Scientist: How does a small protein grip a site where greasy side chains lie interspersed with charged ones? That is the problem posed by this cytochrome c domain-containing protein from Campylobacterota.

The target sequence: MKRLLFLLPLLLCADEDFISHYEYGEMLYNQPRGVSCAECHGESGEGKVIVEFRDIHGKKVLRGPDIRKESLTSMINSVNSYHKIMPRYYLTDEEVKAIYDYLQKKNSEYLCESEEGNATK

The starting 89-residue minibinder: GQIAAVWSADGKTLLIIHLDEKDRTVTALVIRFKDNGSVSATVSTQRPTKEDMKQLRKVMKGSFDDLERRRRFIAIVAAIFDDLIELLQ

The two are predicted to dock like this:
């Protein structure tokens, strides 16, 4: 019966297409198989004060940087390099691109305004 | 000052060590990222021996991709901060 085999491929395709590319990038940004990018870089990559604390020299702030203007190449290199605080992630270039695309789309208004300011000069 | 950091295995605790050569102090900052999205921090400052400071400075100059260096870093910190290792578990 060819009808039963025909239905099986349809179910598999529906499962594979359930999450959009944007939602996939969002998932990876928030759960990159390690500490969430958002914990240090903010919900939209805008940068975040991770913690304020006081030592013997006074008040100190630990901040994760704004990454909204990072290039894809720079982001891939950063994920694969040693850093003092940021952990190394085991993400493929394709996974990093999904994160990059997510951040680009999430911040499109901000990025557009920045380019408009530069272009009018 | 120099800074070095290690993450717990579950990725929810971050230890940051700040070394102050001028005052010969070492500050440990333990940051806990909780499942509800809150963050808590504990700060402790110790004044280590000159030898411990020298060894800590040396180990902090390299990459913790080197697991031997990472283990040595943790051992030195544990000697300076008696109960800190339990906080990382």
């Amino acid at each position: 019966m060819k009808r039963l085999l025909f239905l099986l491929p349809l179910l598999l395709c529906a499962d594979e297409d359930f999450i959009s590319h944007y939602e996939y990038g969002e998932m990876l940004y928030n759960q990159p198989r390690g500490v969430s990018c958002a914990e240090c870089h903010g919900e939209s990559g805008e940068g975040k004060v991770i913690v304020e604390f006081r030592d013997i020299h006074g008040k100190k702030v630990l901040r994760g940087p704004d990454i909204r203007k990072e290039s894809l190449t720079s982001m891939i290199n950063s994920v694969n390099s040693y850093h003092k605080i940021m952990p190394r992630y085991y993400l493929t270039d394709e996974e990093v691109k999904a994160i990059y695309d997510y951040l680009q789309k999430k911040n499109s208004e901000y990025l557009c305004e920045s380019e408009e300011g530069n272009a009018t000069k | 000052g120099q800074i070095a950091a290690v993450w717990s295995a579950d990725g929810k605790t971050l230890l940051i060590i700040h070394l102050d050569e001028k005052d010969r102090t070492v500050t440990a900052l333990v940051i806990r990222f909780k499942d509800n999205g809150s963050v808590s921090a504990t700060v402790s400052t110790q004044r280590p021996t000159k030898e411990d400071m020298k060894q800590l400075r040396k180990v902090m100059k390299g990459s913790f991709d080197d697991l031997e260096r990472r283990r040595r870093f943790i051992a030195i910190v544990a000697a300076i901060f008696d109960d800190l290792i339990e906080l990382l578990q």

Colleague: The site spans strands, loops and a little helix. All structures and binding outcomes here are computed, not measured.

Scientist: Substitutions are in the binder, and we'll label target residues as such. Summarise the consequence of I3E, H18Y and M60A. I3 grazes target K84 and I85, M60 grazes target K84, and H18 has no steady partner.

Colleague: Enhanced binding is predicted, so this becomes the working design. E3 makes a backbone hydrogen bond to target K84, and Y18 rests against target F53. Aromatic packing plausibly helps, though no substitution is isolated.

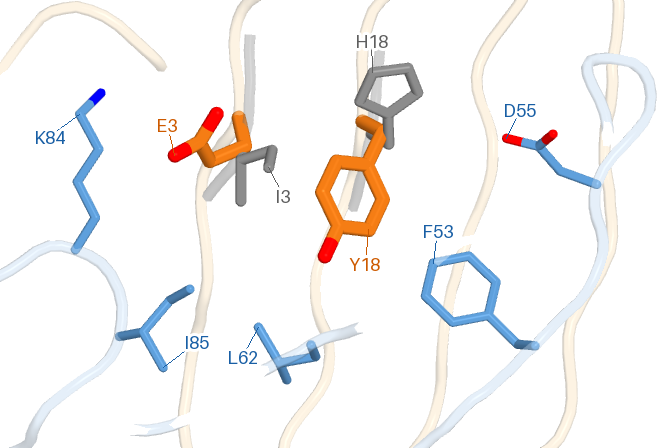
I3E and H18Y near target F53, K84 and I85, with old side chains gray, new ones orange and target residues blue. These views use one predicted model apiece and draw its polar contacts as dashes; the text counts only contacts that most of the models share.

Scientist: What do E3D, L29F, S63A and D65P do? E3 bonds to target K84, L29 meets target F53, and S63 and D65 touch target Y82, with D65 also pairing with target R88.

Colleague: They sharply weaken predicted binding. D3 forms a salt bridge with target K84, but positions 63 and 65 disengage, as do A5, Y18 and T45. F29 still meets target F53, and its bulk may displace neighbours.

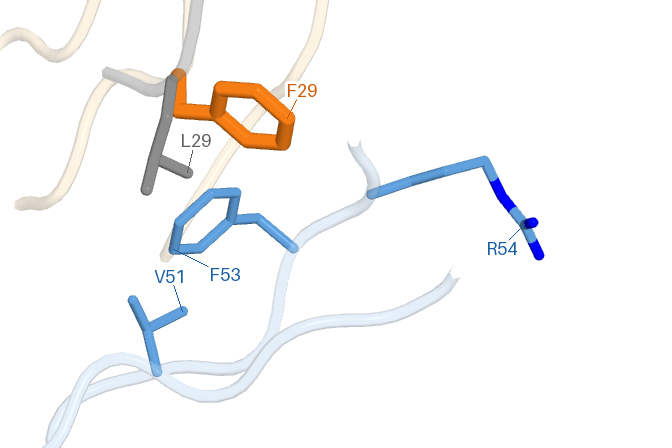
L29F beside target V51, F53 and R54.

Scientist: Can you tell me whether Y18E, S63G and F64P damage the interface? Y18 lies against target F53, S63 touches target Y82, and F64 skims it.

Colleague: Yes, predicted binding suffers. P64 settles against target Y82 as G63 slackens, but E18 loses target F53. A carboxylate is probably a poor replacement for a ring there.

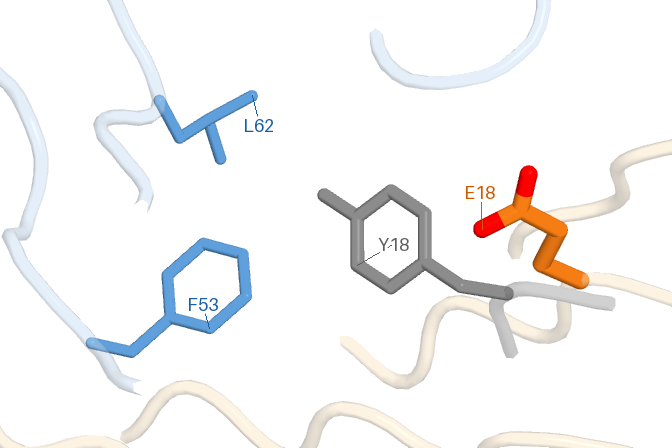
Y18E near target F53 and L62.

Scientist: Do S63G and F64P with V39I leave binding unchanged? V39, on strand four, brushes target E39, I50 and V51.

Colleague: Yes, essentially unchanged in the prediction. I39 also brushes target K48, while both loop positions release target Y82. That points to Y18E as the previous mutant's problem.

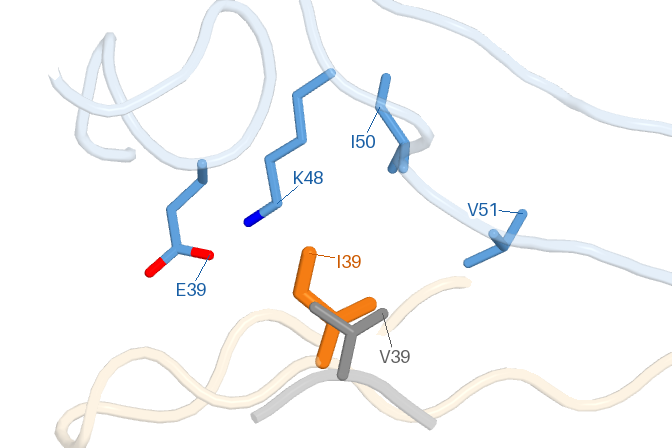
V39I near target E39, K48, I50 and V51.

Scientist: Are Y18E, N36D and S63D expected to increase affinity? Y18 and S63 contact target F53 and Y82 respectively, and N36 has no partner.

Colleague: No; a decrease is expected. D63 keeps target Y82, but E18 trades its ring contact for a place near target D55, where like charges probably repel.

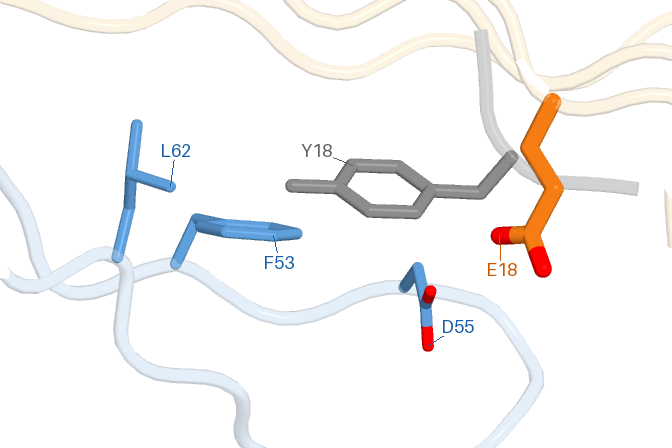
Y18E near target F53, D55 and L62.

Scientist: Would dropping A5S, F33M and V43I mean missing a better binder? A5 touches target I85, F33 target E39 and I50, and V43 target F53.

Colleague: No, predicted binding falls steeply, and no reliable complex emerges to explain it. Adding a hydroxyl beside isoleucine or removing the ring could each be costly.

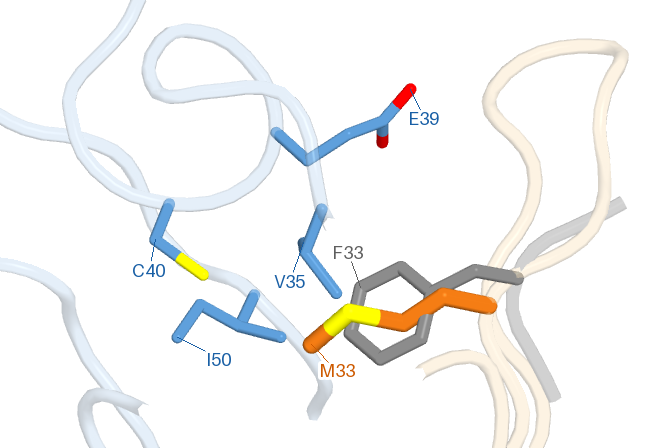
F33M beside target V35, E39, C40 and I50.

Scientist: Summarise F33W, G62A and D65L. F33 contacts target E39 and I50, G62 skims target Y82, and D65 engages target Y82 and R88.

Colleague: Predicted binding is about unaltered, so the working design stays. W33 also reaches target V35, while L65 gives up the salt bridge. Either that bridge is dispensable or the gains offset it.

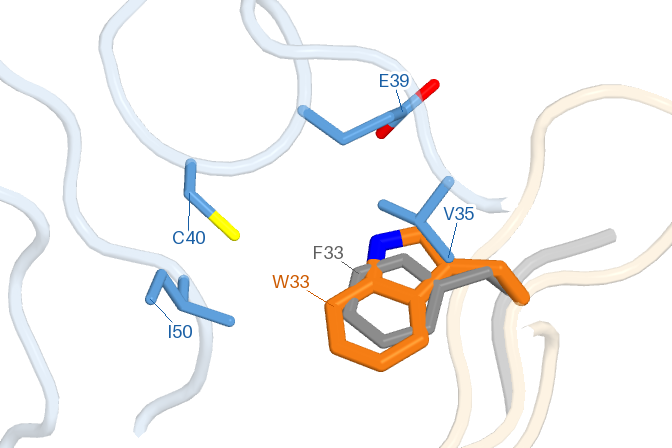
F33W beside target V35, E39, C40 and I50.

Scientist: What do D23E, V39I, V43S and F64P do? D23 hydrogen-bonds to target H57, V43 meets target F53, and V39 and F64 make only the light contacts described earlier.

Colleague: They strengthen predicted binding, and all four enter the working design. E23 lies against target I56, S43 keeps target F53, P64 meets target Y82, and T27 gains target F53 and D55, though T45 and S63 lose contacts. V39I and F64P appeared in a neutral mutant, so D23E or V43S may be helping the sheet settle.

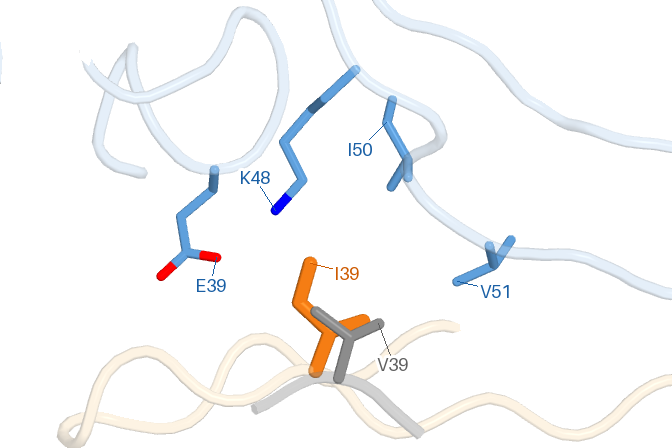
V39I near target E39, K48, I50 and V51.

Scientist: Do W7M, T27D, I31Y and S38Y damage the interface? W7 covers target V35 and P87 and hydrogen-bonds to the target I85 backbone. T27 touches target F53 and D55, I31 target V51, and S38 nothing steadily.

Colleague: Yes, predicted binding suffers badly, with no trustworthy docking. Methionine lacks tryptophan's ring and NH donor, and D27 could repel target D55, but blame can't be assigned.

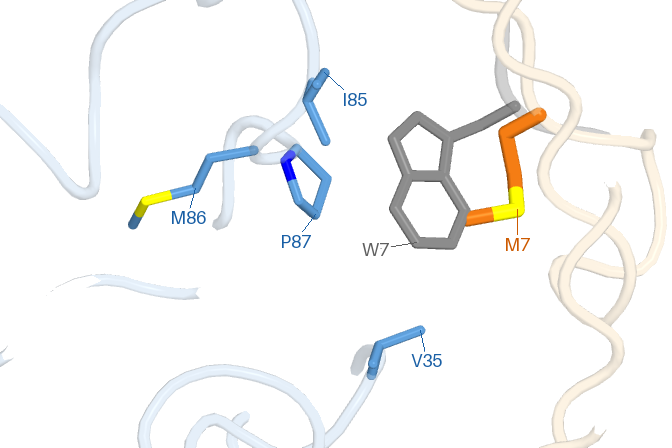
W7M, laid onto the earlier design's pose, near target V35, I85, M86 and P87.

Scientist: Do E3D, D20Y, E23R and T25A leave binding unchanged? E3 now just skims target K84, D20 bonds to target H57, and E23 and T25 touch target I56.

Colleague: Yes, roughly, by prediction. D3 pairs with target K84, and Y20 hydrogen-bonds to target D55 while covering target I56 and H57. R23 keeps target I56 as A25 loosens. This edge seems to accept varied chemistry.

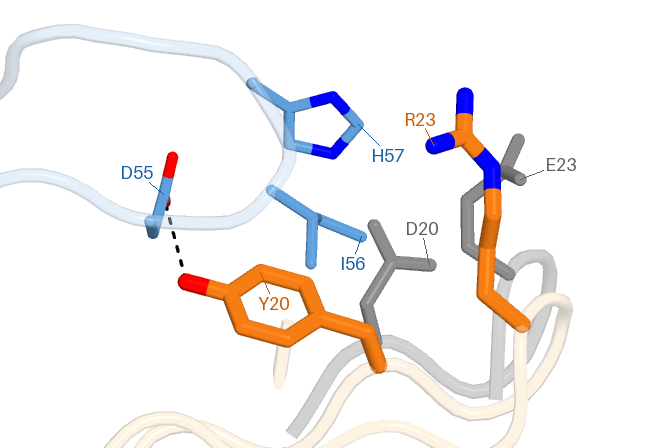
D20Y and E23R beside target D55, I56 and H57.

Scientist: Should K12R, I31V and S63G increase affinity? I31 touches target V51, and the other two currently lack partners.

Colleague: No; little change is expected. V31 retains target V51, while L29 gains target L62 and I39 gains target I50 and V51. Neighbours may compensate for the smaller hydrophobe.

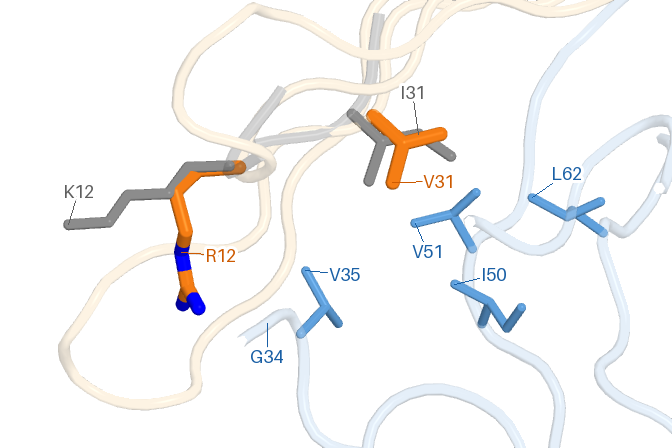
I31V and K12R near target G34, V35, I50, V51 and L62.

Scientist: I'm tempted to drop I16M, E23K, I31S and A41V. I16 contacts target L62 and I85, E23 target I56, and I31 and A41 target V51. Would I miss anything?

Colleague: No, predicted binding declines severely, leaving no dependable arrangement. Since position 23 tolerated arginine, I suspect the hydrophobic contacts, where serine adds polarity and the other substitutions alter shape.

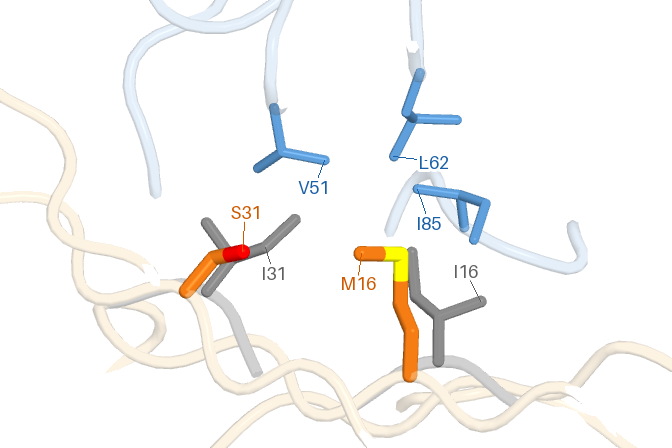
I16M and I31S near target V51, L62 and I85.

Scientist: Summarise A5S, I16M, L29M and F33L. A5 and I16 share target I85, L29 meets target V51 and F53, and F33 now spans target V35, E39, C40 and I50.

Colleague: Greatly reduced binding is predicted, and the placement is too uncertain to interpret. Three substitutions stay hydrophobic, so shape may matter, although A5S could also be responsible.

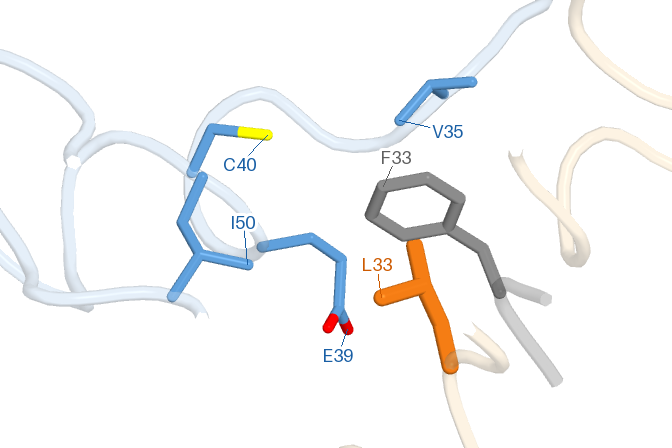
F33L beside target V35, E39, C40 and I50.

Scientist: What do G1D, K61E and G62A do? None of those residues steadily touches the target.

Colleague: Nothing notable; predicted binding holds. The replacements make no contacts either, so the added negative charge is probably too remote to matter.

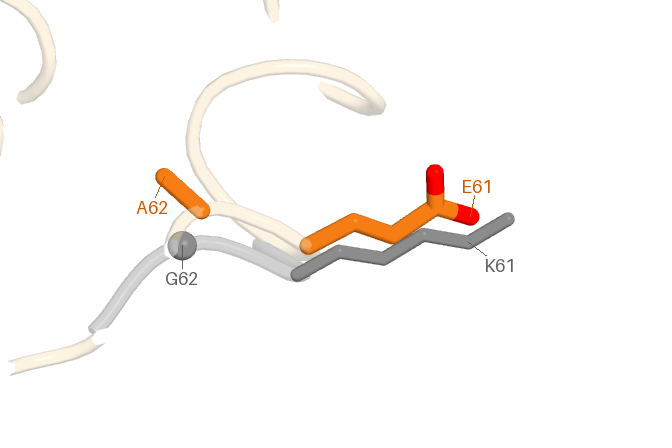
G62A and K61E, with no target residue close enough to be drawn.

Scientist: Do Y18I, F33W and A41S damage the interface? Y18 meets target F53, F33 the patch around target I50, and A41 target V51.

Colleague: Yes, predicted binding suffers. Those contacts largely persist, apart from target C40, so they explain little. F33W was tolerated earlier, which casts suspicion on the lost ring at 18 or the hydroxyl at 41.

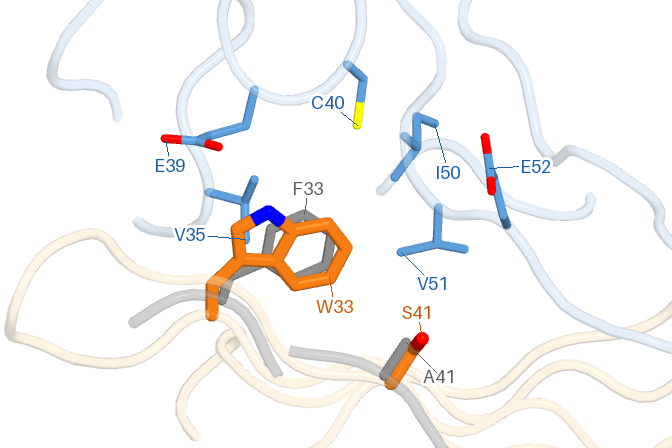
F33W and A41S near target V35, E39, I50 and V51.

Scientist: Do I16V, L29S and D65N leave binding unchanged? I16 bridges target L62 and I85, L29 target V51 and F53, and D65 touches target Y82.

Colleague: No, predicted binding drops a long way. V16 loses target L62, and S29 merely grazes target F53. N65 reaches target P87 and bonds to the target R88 backbone, which apparently cannot offset the thinner hydrophobic packing.

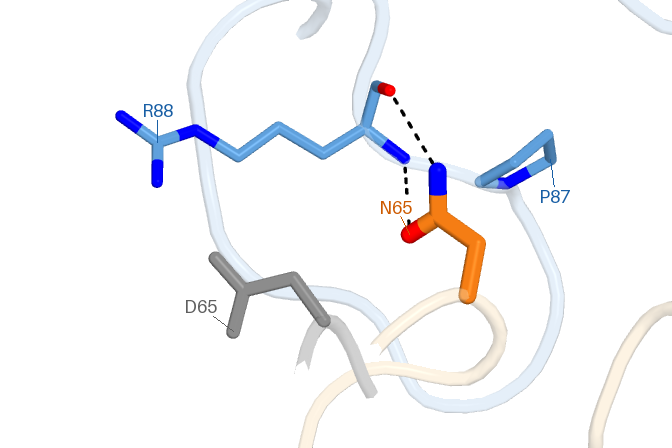
D65N near target P87 and R88, with the old binder laid onto the new pose.

Scientist: Are L14Y, S43A, P64A and D65E expected to increase affinity? L14 brushes target I85, S43 touches target F53, and P64 and D65 touch target Y82.

Colleague: No; a large decrease is expected. Y14 bonds to the backbone of target K84 and I85, and E65 pairs with target R88. However, W7 loses its hydrogen bond and target V35, and A5 loses target I85. The tyrosine may crowd them out.

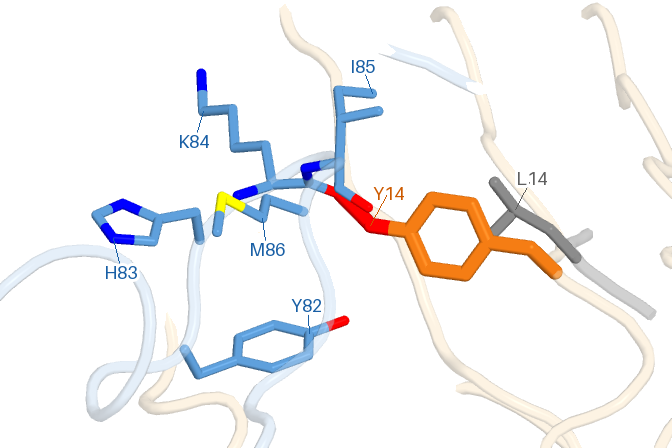
L14Y beside target Y82, H83, K84, I85 and M86.

Scientist: Which design comes out best?

Colleague: The one carrying I3E, H18Y, M60A, D23E, V39I, V43S and F64P. It is predicted to bind far better than the start, with a confidently modelled interface.

Its sequence: GQEAAVWSADGKTLLIIYLDEKERTVTALVIRFKDNGSISATSSTQRPTKEDMKQLRKVAKGSPDDLERRRRFIAIVAAIFDDLIELLQ

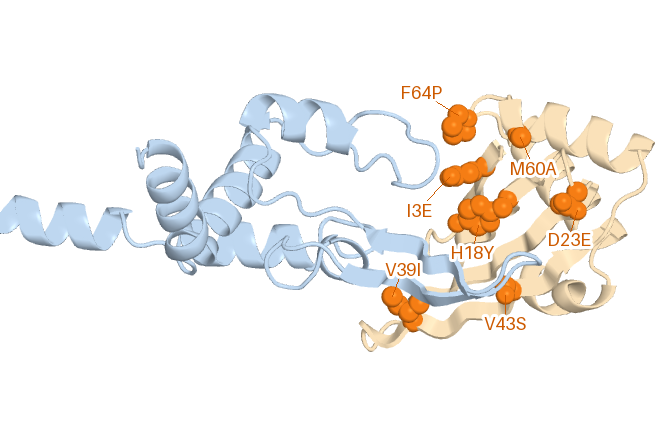
The final complex, target pale blue and binder pale orange, with side chains that differ from the start as orange spheres.

Scientist: So what does this target want?

Colleague: The predictions favor a closely fitted, largely hydrophobic sheet, though grouped substitutions leave individual roles inferred. Keep A5, W7 and I16 around target I85, with tryptophan's hydrogen bond to its backbone. Give target F53 tyrosine at 18 and leucine at 29, with serine suiting 43. Target V51 suits isoleucine or valine at 31 and alanine at 41, and the patch around target I50 suits an aromatic at 33. Positions 20, 23 and 65 allow more variety.

Avoid acids at 18 or 27 near target D55, polar replacements in the hydrophobic centre, and extra bulk at 14 or 29. New salt bridges and hydrogen bonds seem a poor trade for that central packing.